User: How can a nanobody grip a surface where small hydrophobic side chains on a helix and a strand lie among charged groups, beside a proline-rich tail? My target is the ribosome assembly RNA-binding protein YhbY from Myxococcia.

Target: MAPPPRPAPPLSGNQSRHLRALAHSTKPVVQVGKNGWSAGLRAEIDAALLAHELIKVRITGEAPLDSGALAVHIAAENGAAVVQTVGHTLTVYRRHPNKPKIELPKRRQGARP

Starting nanobody: QVQLQESGGGLVQAGGSLRLSCAASGSTGRIKMNGWYRQAPGKQRELLASILSNGAIRYADSVKDRFTISRDNAKNTVYLQINSLKPEDTAVYYCNSVVQRANYYYYSYWGQGTQVTVSS

Predicted starting complex, target first:
């Protein structure tokens, strides 16, 4: 595994709203069950982010963690932004390093690389 | 934004100990988790220990009983005490902070790392 990529800057408010709007009709593609946070789940989320960039992760009633705890793990270990938590569903975004699919609106805060 | 600075690494004999520090500066008020990770050459970065803002602590099985995470909120500093070091603990050690910037938005900040080298 390569070292973590340089962290992308935090999303602006308008970029986050754009992603939440795109996710409105998206079904969850990853479920979190009784095993909770695991290396397998991390790998599953990574693969989903590479395929889709914007995903929903659903926490089932059997899971031993809440949405806040899951959000912390995803943000830290997948290098992804958690842009929404509603009930037991998290909306998660990570730009593909080579072949991005989602075009974000321009930042209004002037942040640049 | 949050900047993190690790310190306390170095060269140590097997069986020895080090205390790693991670000082946070900037907009630190919304930190929800602090974590310590390491990455050895050719290996994946692995989580060693984390401490949530509510005080809950977790350790990886590989370092349980040898490593202790702690936090000094007054100094905005997180520590990792690493005891009974073995050559296989040789790695760059990174600290991490996860920030909640709104009721729903989480983002992760990382330090630049500190090298720990354990000689036999």
């Amino acid at each position: 595994m390569a070292p973590p990529p340089r962290p992308a800057p935090p999303l602006s408010g308008n970029q986050s709203r754009h992603l939440r709007a795109l996710a409105h009709s998206t079904k969850p593609v990853v479920q979190v069950g009784k095993n909770g946070w695991s290396a397998g789940l991390r790998a599953e989320i990574d693969a989903a982010l590479l395929a889709h960039e914007l995903i929903k992760v659903r926490i089932t009633g059997e899971a031993p963690l809440d949405s806040g705890a899951l959000a912390v793990h995803i943000a830290a270990e997948n290098g992804a932004a958690v842009v929404q938590t509603v009930g037991h569903t998290l909306t998660v975004y990570r730009r593909h390093p080579n072949k991005p699919k989602i075009e974000l609106p321009k930042r209004r805060q002037g942040a640049r690389p | 934004q949050v900047q993190l600075q690790e310190s306390g690494g170095g060269l140590v004999q097997a069986g020895g100990s080090l205390r790693l520090s991670c000082a946070a500066s900037g907009s630190t008020g919304r930190i929800k988790m602090n974590g310590w990770y390491r990455q050895a050459p050719g290996k994946q970065r692995e989580l060693l220990a984390s401490i949530l803002s509510n005080g809950a602590i977790r350790y990886a099985d590989s370092v349980k009983d040898r490593f202790t995470i702690s936090r000094d909120n007054a100094k905005n500093t997180v520590y990792l005490q690493i005891n009974s070091l073995k050559p296989e603990d040789t790695a760059v050690y990174y600290c991490n902070s996860v920030v909640q910037r709104a009721n729903y938005y989480y983002y992760s900040y990382w330090g630049q790392g500190t090298q720990v080298t354990v000689s036999s």

Reply: It has to cover the nonpolar surface while satisfying the polar groups around it. Every structure and binding effect here is a computed estimate, not a measurement. Numbering runs sequentially along each chain, without an antibody scheme.

Initially, the binder's CDR3 tyrosines Y104 to Y107 span the strand, helix and tail, while its M33, Y37, R58 and V98 meet the helix. Mutations go into the best binder so far, the template.

User: Is M33->W/Y107->M/S108->T predicted to be the better binder?

Reply: No, it is predicted to be comparable, so the template stays. In the template, M33 rests on target V72, Y107 touches target P10 and hydrogen-bonds to the A8 backbone, and S108 grazes target A75 and A76. The variant has no reliable pose to explain the tie.

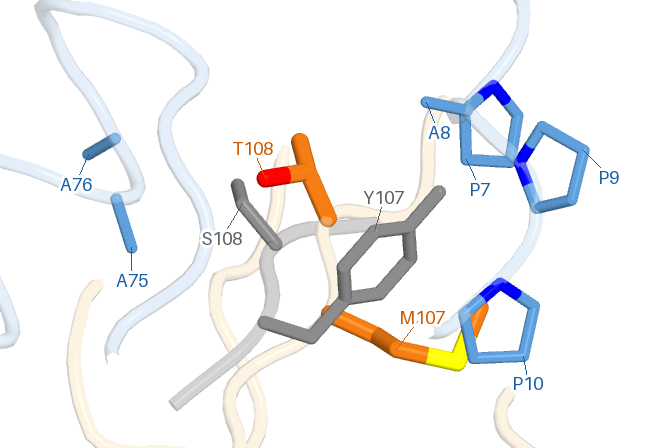
Y107->M/S108->T near target A8, P10, A75 and A76, with old side chains gray, new ones orange and target residues blue. Only one of the repeated predictions is pictured each time, with dashes for its possible hydrogen bonds; only those that persist from model to model count as bonds in the text.

User: Should I prioritize Y106->F?

Reply: There is no particular reason to; predicted binding is about unchanged. Phenylalanine keeps target A71 and V72 and adds A75, but loses the packing and backbone hydrogen bond with target V82. Elsewhere, binder Y105 loses its hydrogen bond while W110 gains target P4, so gains may offset losses.

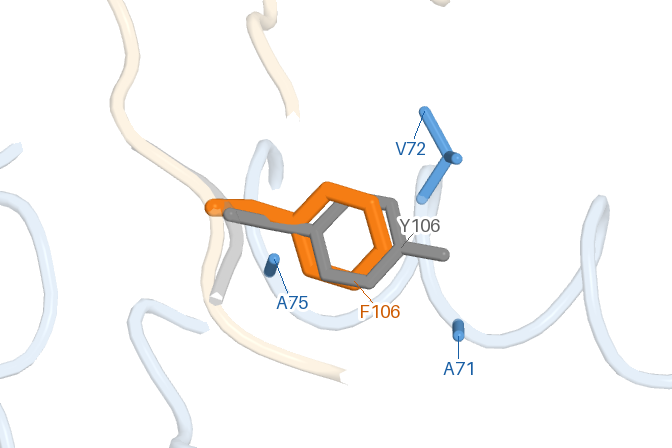
Y106->F beside target A71, V72 and A75, with the old binder laid onto the new pose.

User: Does V98->Y/R101->V/Y104->A retain, exceed or fall short of the template's binding?

Reply: It is predicted to fall short. Beforehand, V98 sits against target V72 and A76, R101 brushes target P10, and Y104 lies on target R20 and Q84. A tyrosine at 98 might crowd the helix, but the variant's placement is uncertain and no mutation is isolated.

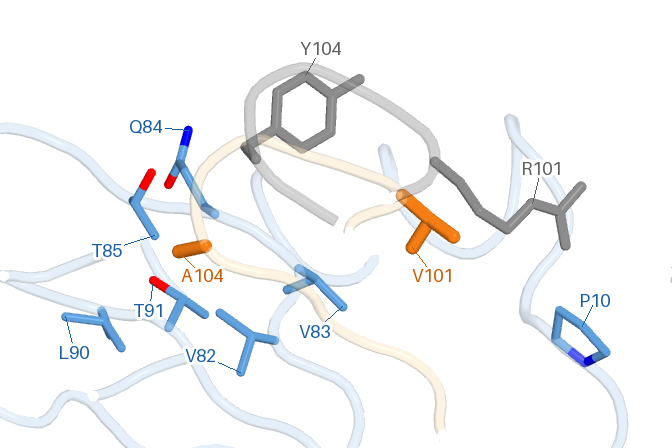
Y104->A/R101->V laid onto the earlier pose, near target P10, Q84 and T85.

User: Is Y105->V predicted to bind better?

Reply: No, it is predicted to be worse. Y105 hydrogen-bonds to the backbone of target L11 and nestles against L11, A81 and V83. Valine's short, branched side chain cannot make that bond, which may matter, though its own contacts are unresolved.

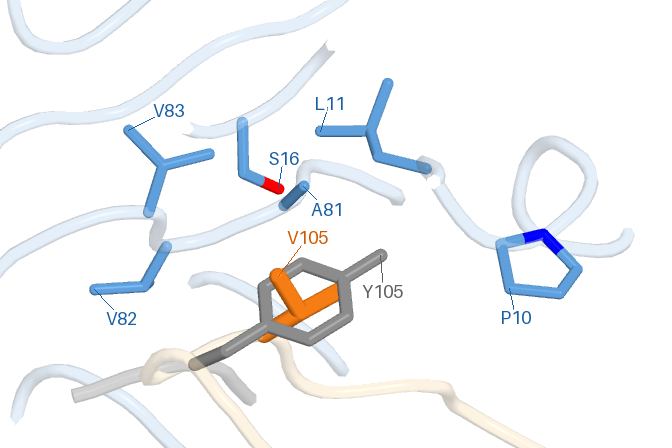
Y105->V beside target L11, A81 and V83.

User: Does Y105->N deserve priority?

Reply: Not particularly; expected binding stays level. Asparagine only skims target L11, S16 and V82, and binder Y106 loses its backbone bond to V82. New hydrogen bonds may compensate, from binder Y37 to target E77 and from binder R58 to the target W37 backbone. Position 105 apparently can do without a ring.

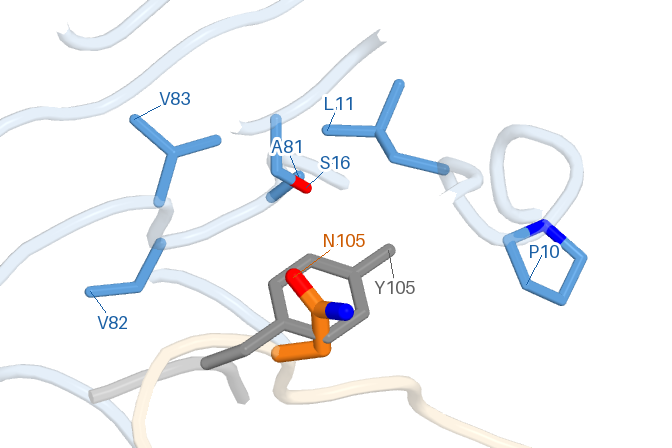
Y105->N beside target L11, S16 and V82.

User: How does K32->Y/R58->Y/Y107->F measure up to the template?

Reply: Its modelled binding falls short. In the template, K32 grazes target V72, R58 hydrogen-bonds to target H73, and Y107 bonds to the target A8 backbone. Disturbing those bonds could be costly, but without a dependable pose the cause stays open.

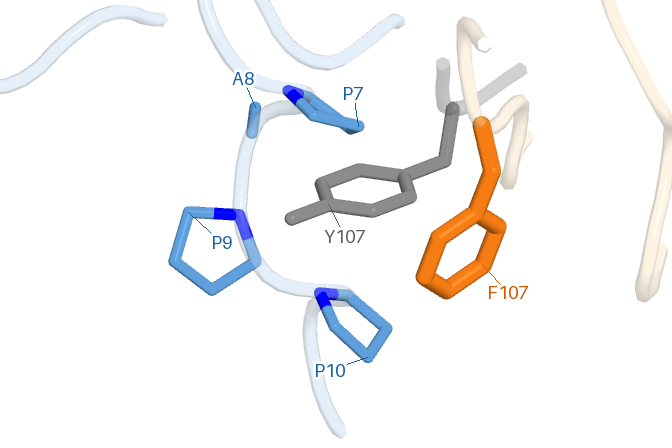
Y107->F beside target P7, A8, P9 and P10.

User: Is A56->E/Y107->R expected to be the better binder?

Reply: No, it is expected to be worse. A56 has no lasting target contact, whereas Y107 leans on target P10. Arginine may suit the proline-rich tail less than an aromatic ring does, but the new arrangement is unclear and the glutamate could also be responsible.

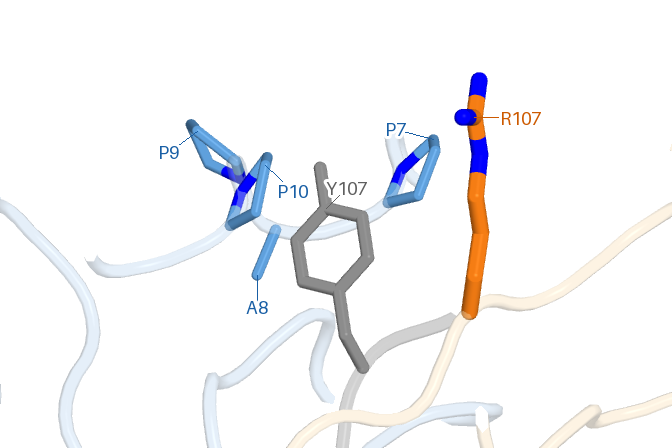
Y107->R beside target P7, A8, P9 and P10.

User: Should Y104->D be among the first I make?

Reply: Yes, prioritize it; predicted binding rises, and it becomes the template. The tyrosine lies against target R20 and Q84, while aspartate touches and hydrogen-bonds to target T85. A compact hydrogen-bond acceptor plausibly fits this polar edge better than a bulky ring.

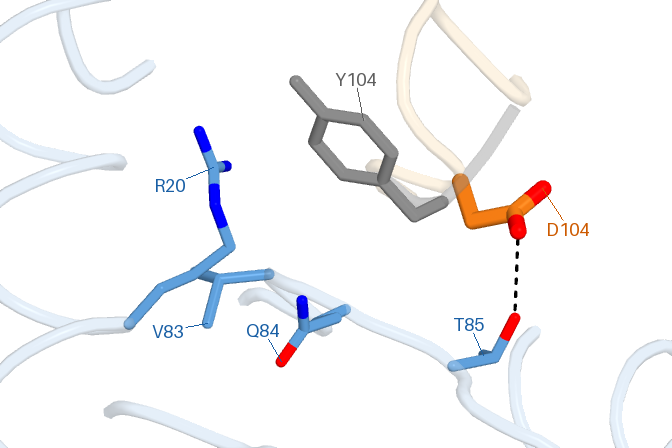
Y104->D among target R20, V83, Q84 and T85.

User: Does L52->M/R101->M/Y105->F match, beat or trail this template?

Reply: It is predicted to trail it. M52 reaches target V72, where leucine has no stable contact, and position 101 stays unengaged. F105 keeps target L11 and V83 but loses A81, V82 and the bond to the L11 backbone. The missing hydroxyl is a reasonable suspect, although the mutations are not separated.

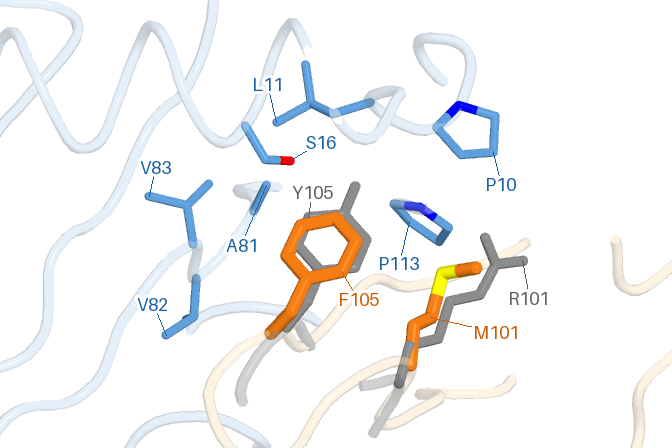
Y105->F/R101->M with target P10, L11, A81 and V83.

User: Is L52->Y/Y105->Q/S108->V predicted to be the better binder?

Reply: Yes, it is predicted to be far better, and it becomes the template. Unlike the unengaged leucine, Y52 rests on target A69 and hydrogen-bonds to H73. V108 trades serine's bond to the target A75 backbone for nonpolar contact with P7, A75 and A76. Q105 gives up tyrosine's hydrogen bond and packing, only brushing target P10 and L11.

The pose also shifts: binder Y37 bonds to target E77, binder D104 moves its packing from target T85 to V82, and binder V98 leaves target A75 and A76. A better fit along the helix probably outweighs the losses, but the credit belongs to the whole set.

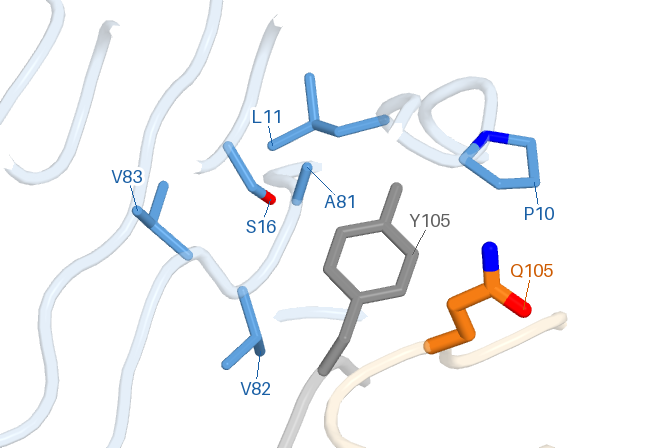
Y105->Q near target P10, L11, A81 and V83.

User: Should I prioritize Y52->W/Q105->E/Y106->D?

Reply: No, deprioritize it; computed binding falls sharply. It replaces Y52, the partner of target H73, and Y106, which covers target A71, V72, A75 and V82, along with the lightly engaged Q105. No trustworthy pose emerges, but burying a carboxylate on that nonpolar patch would probably be costly.

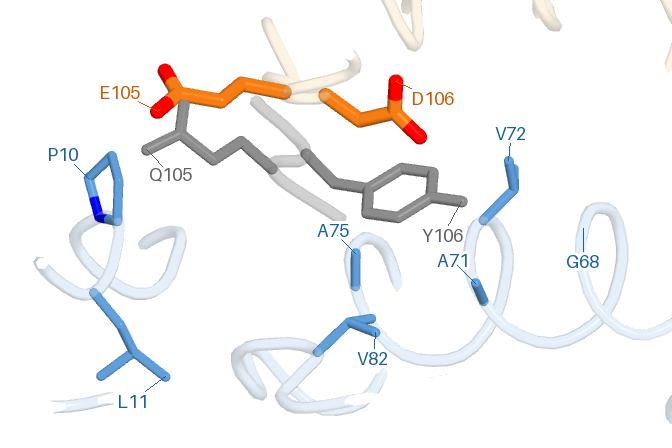
Y106->D/Q105->E laid onto the earlier pose, near target L11, A71, V72 and V82.

User: Does Y106->F/Y107->K retain, exceed or fall short of the template's binding?

Reply: It is predicted to retain it, and the template stays. F106 covers the same target residues as tyrosine, again suggesting that the hydroxyl is dispensable. K107 lets go of target P10, while binder Q105 settles against target L11, perhaps in compensation.

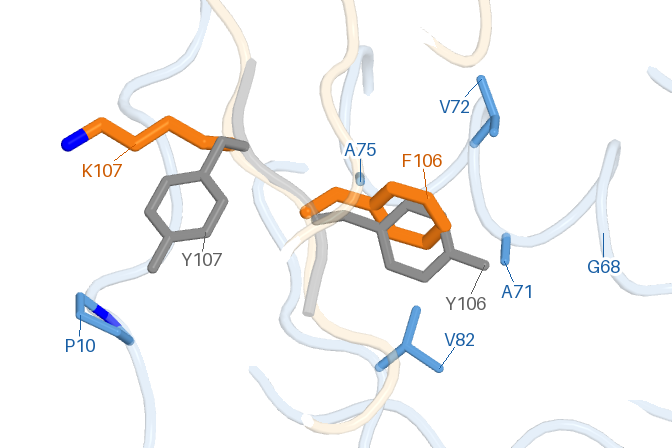
Y106->F/Y107->K with target P10, A71, V72, A75 and V82.

User: Is Y52->F/Y106->E expected to bind better?

Reply: No, it is expected to be far worse. F52 lacks the hydroxyl for bonding to target H73, and E106 puts a charge where a ring covers the nonpolar patch around target A71 and V82. Either could hurt, and the variant cannot be placed reliably.

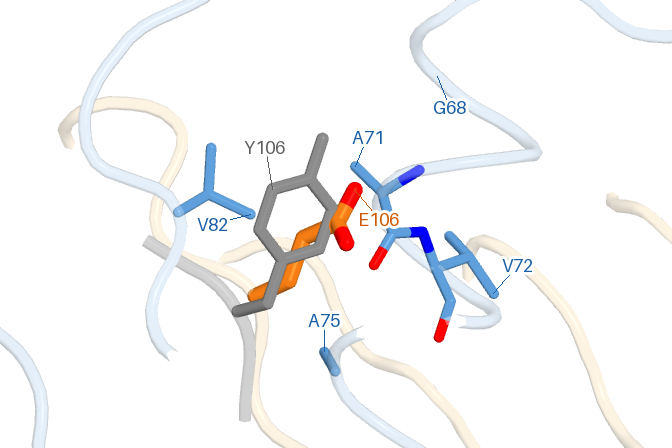
Y106->E laid onto the earlier pose, beside target A71, V72, A75 and V82.

User: Is Y106->R/Y107->H worth prioritizing?

Reply: No, set it aside; predicted binding falls. H107 keeps target P10, but R106 holds only target A71 and A75, losing V72 and V82. Binder D104 also leaves V82, while binder Q105 gains target L11. Arginine's aliphatic stem may only partly replace the ring.

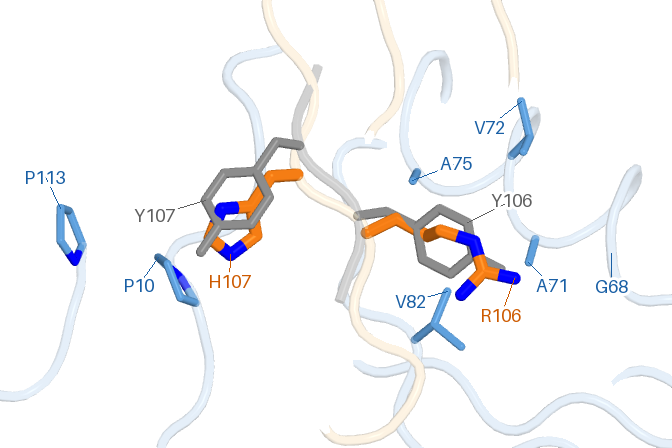
Y106->R/Y107->H with target P10, A71, V72, A75 and V82.

User: Where does V108->H stand against the template?

Reply: Its predicted binding falls far short. Valine fits among target P7, A75 and A76. Histidine is larger and more polar, so it probably suits that nonpolar niche poorly, though there is no credible pose to confirm this.

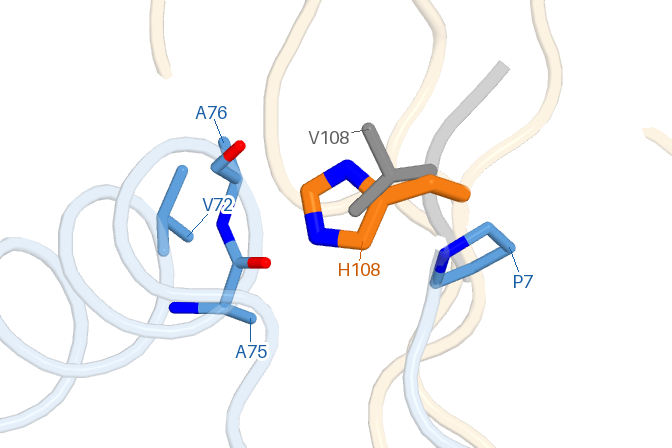
V108->H among target P7, V72, A75 and A76.

User: Is M33->A/N103->P predicted to be the better binder?

Reply: Yes, it is predicted to be better, and it becomes the template. A33 keeps methionine's contact with target V72, and P103 grazes target V82, where asparagine has no steady partner. Binder D104 moves from target V82 to V83, gaining a hydrogen bond to S16 and a salt bridge with R20, while binder Y106 loses target V72. Proline may stiffen the loop and orient the aspartate, but the smaller residue at 33 could contribute too.

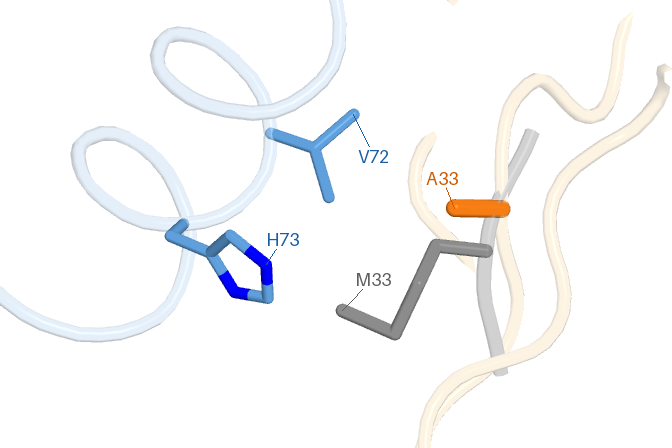
M33->A beside target V72 and H73.

User: Should I prioritize I57->A/R101->I?

Reply: No, deprioritize it; modelled binding drops steeply. Neither original residue holds the target steadily. A57 stays unengaged, I101 just reaches target P10, and binder K32 loses target V72. These small changes do not explain so large a fall.

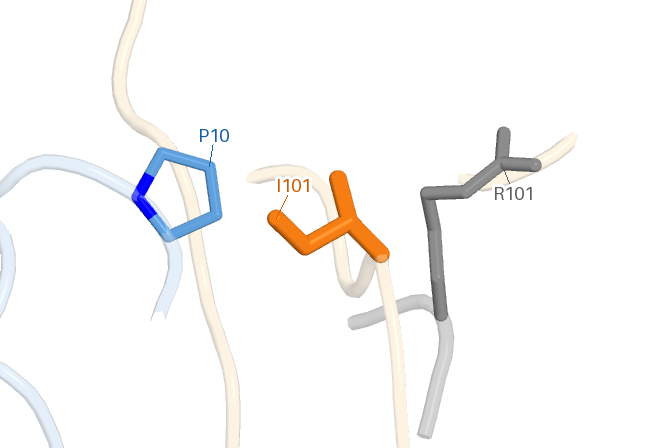
R101->I beside target P10.

User: Which design comes out best overall?

Reply: The one carrying M33->A/L52->Y/N103->P/Y104->D/Y105->Q/S108->V, which has a confidently modelled interface and is predicted to bind far better than the start.

Its sequence: QVQLQESGGGLVQAGGSLRLSCAASGSTGRIKANGWYRQAPGKQRELLASIYSNGAIRYADSVKDRFTISRDNAKNTVYLQINSLKPEDTAVYYCNSVVQRAPDQYYVYWGQGTQVTVSS

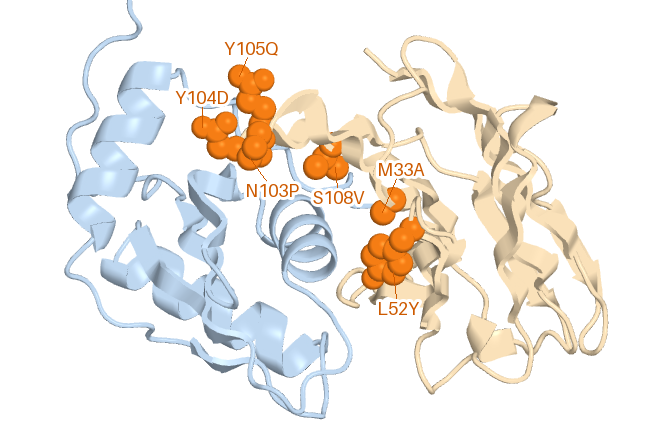
The whole final complex, with the target pale blue, the binder pale orange and side chains that differ from the start as orange spheres.

User: What does this target want from a binder?

Reply: The predictions favor a nonpolar center: tyrosine or phenylalanine at binder 106 against target A71 and V82, and a compact hydrophobe such as valine at 108 against target P7, A75 and A76. Binder K32, A33 and V98 surround target V72, while binder Y107 and W110 meet the tail's prolines.

Around that center, they favor matched polar partners: binder D104 for target S16 and R20, binder Y52 for target H73, and binder Y37 for target E77. Position 105 accepts a neutral amide, and proline at 103 may help shape the loop. Of the adopted mutations, only Y104->D shows its benefit alone.

They argue against histidine at 108, valine at 105 and, judging from combined mutations, charge at 106. They also advise caution with binder I57 and R101, whose joint replacement is predicted to be costly even though neither steadily touches the target.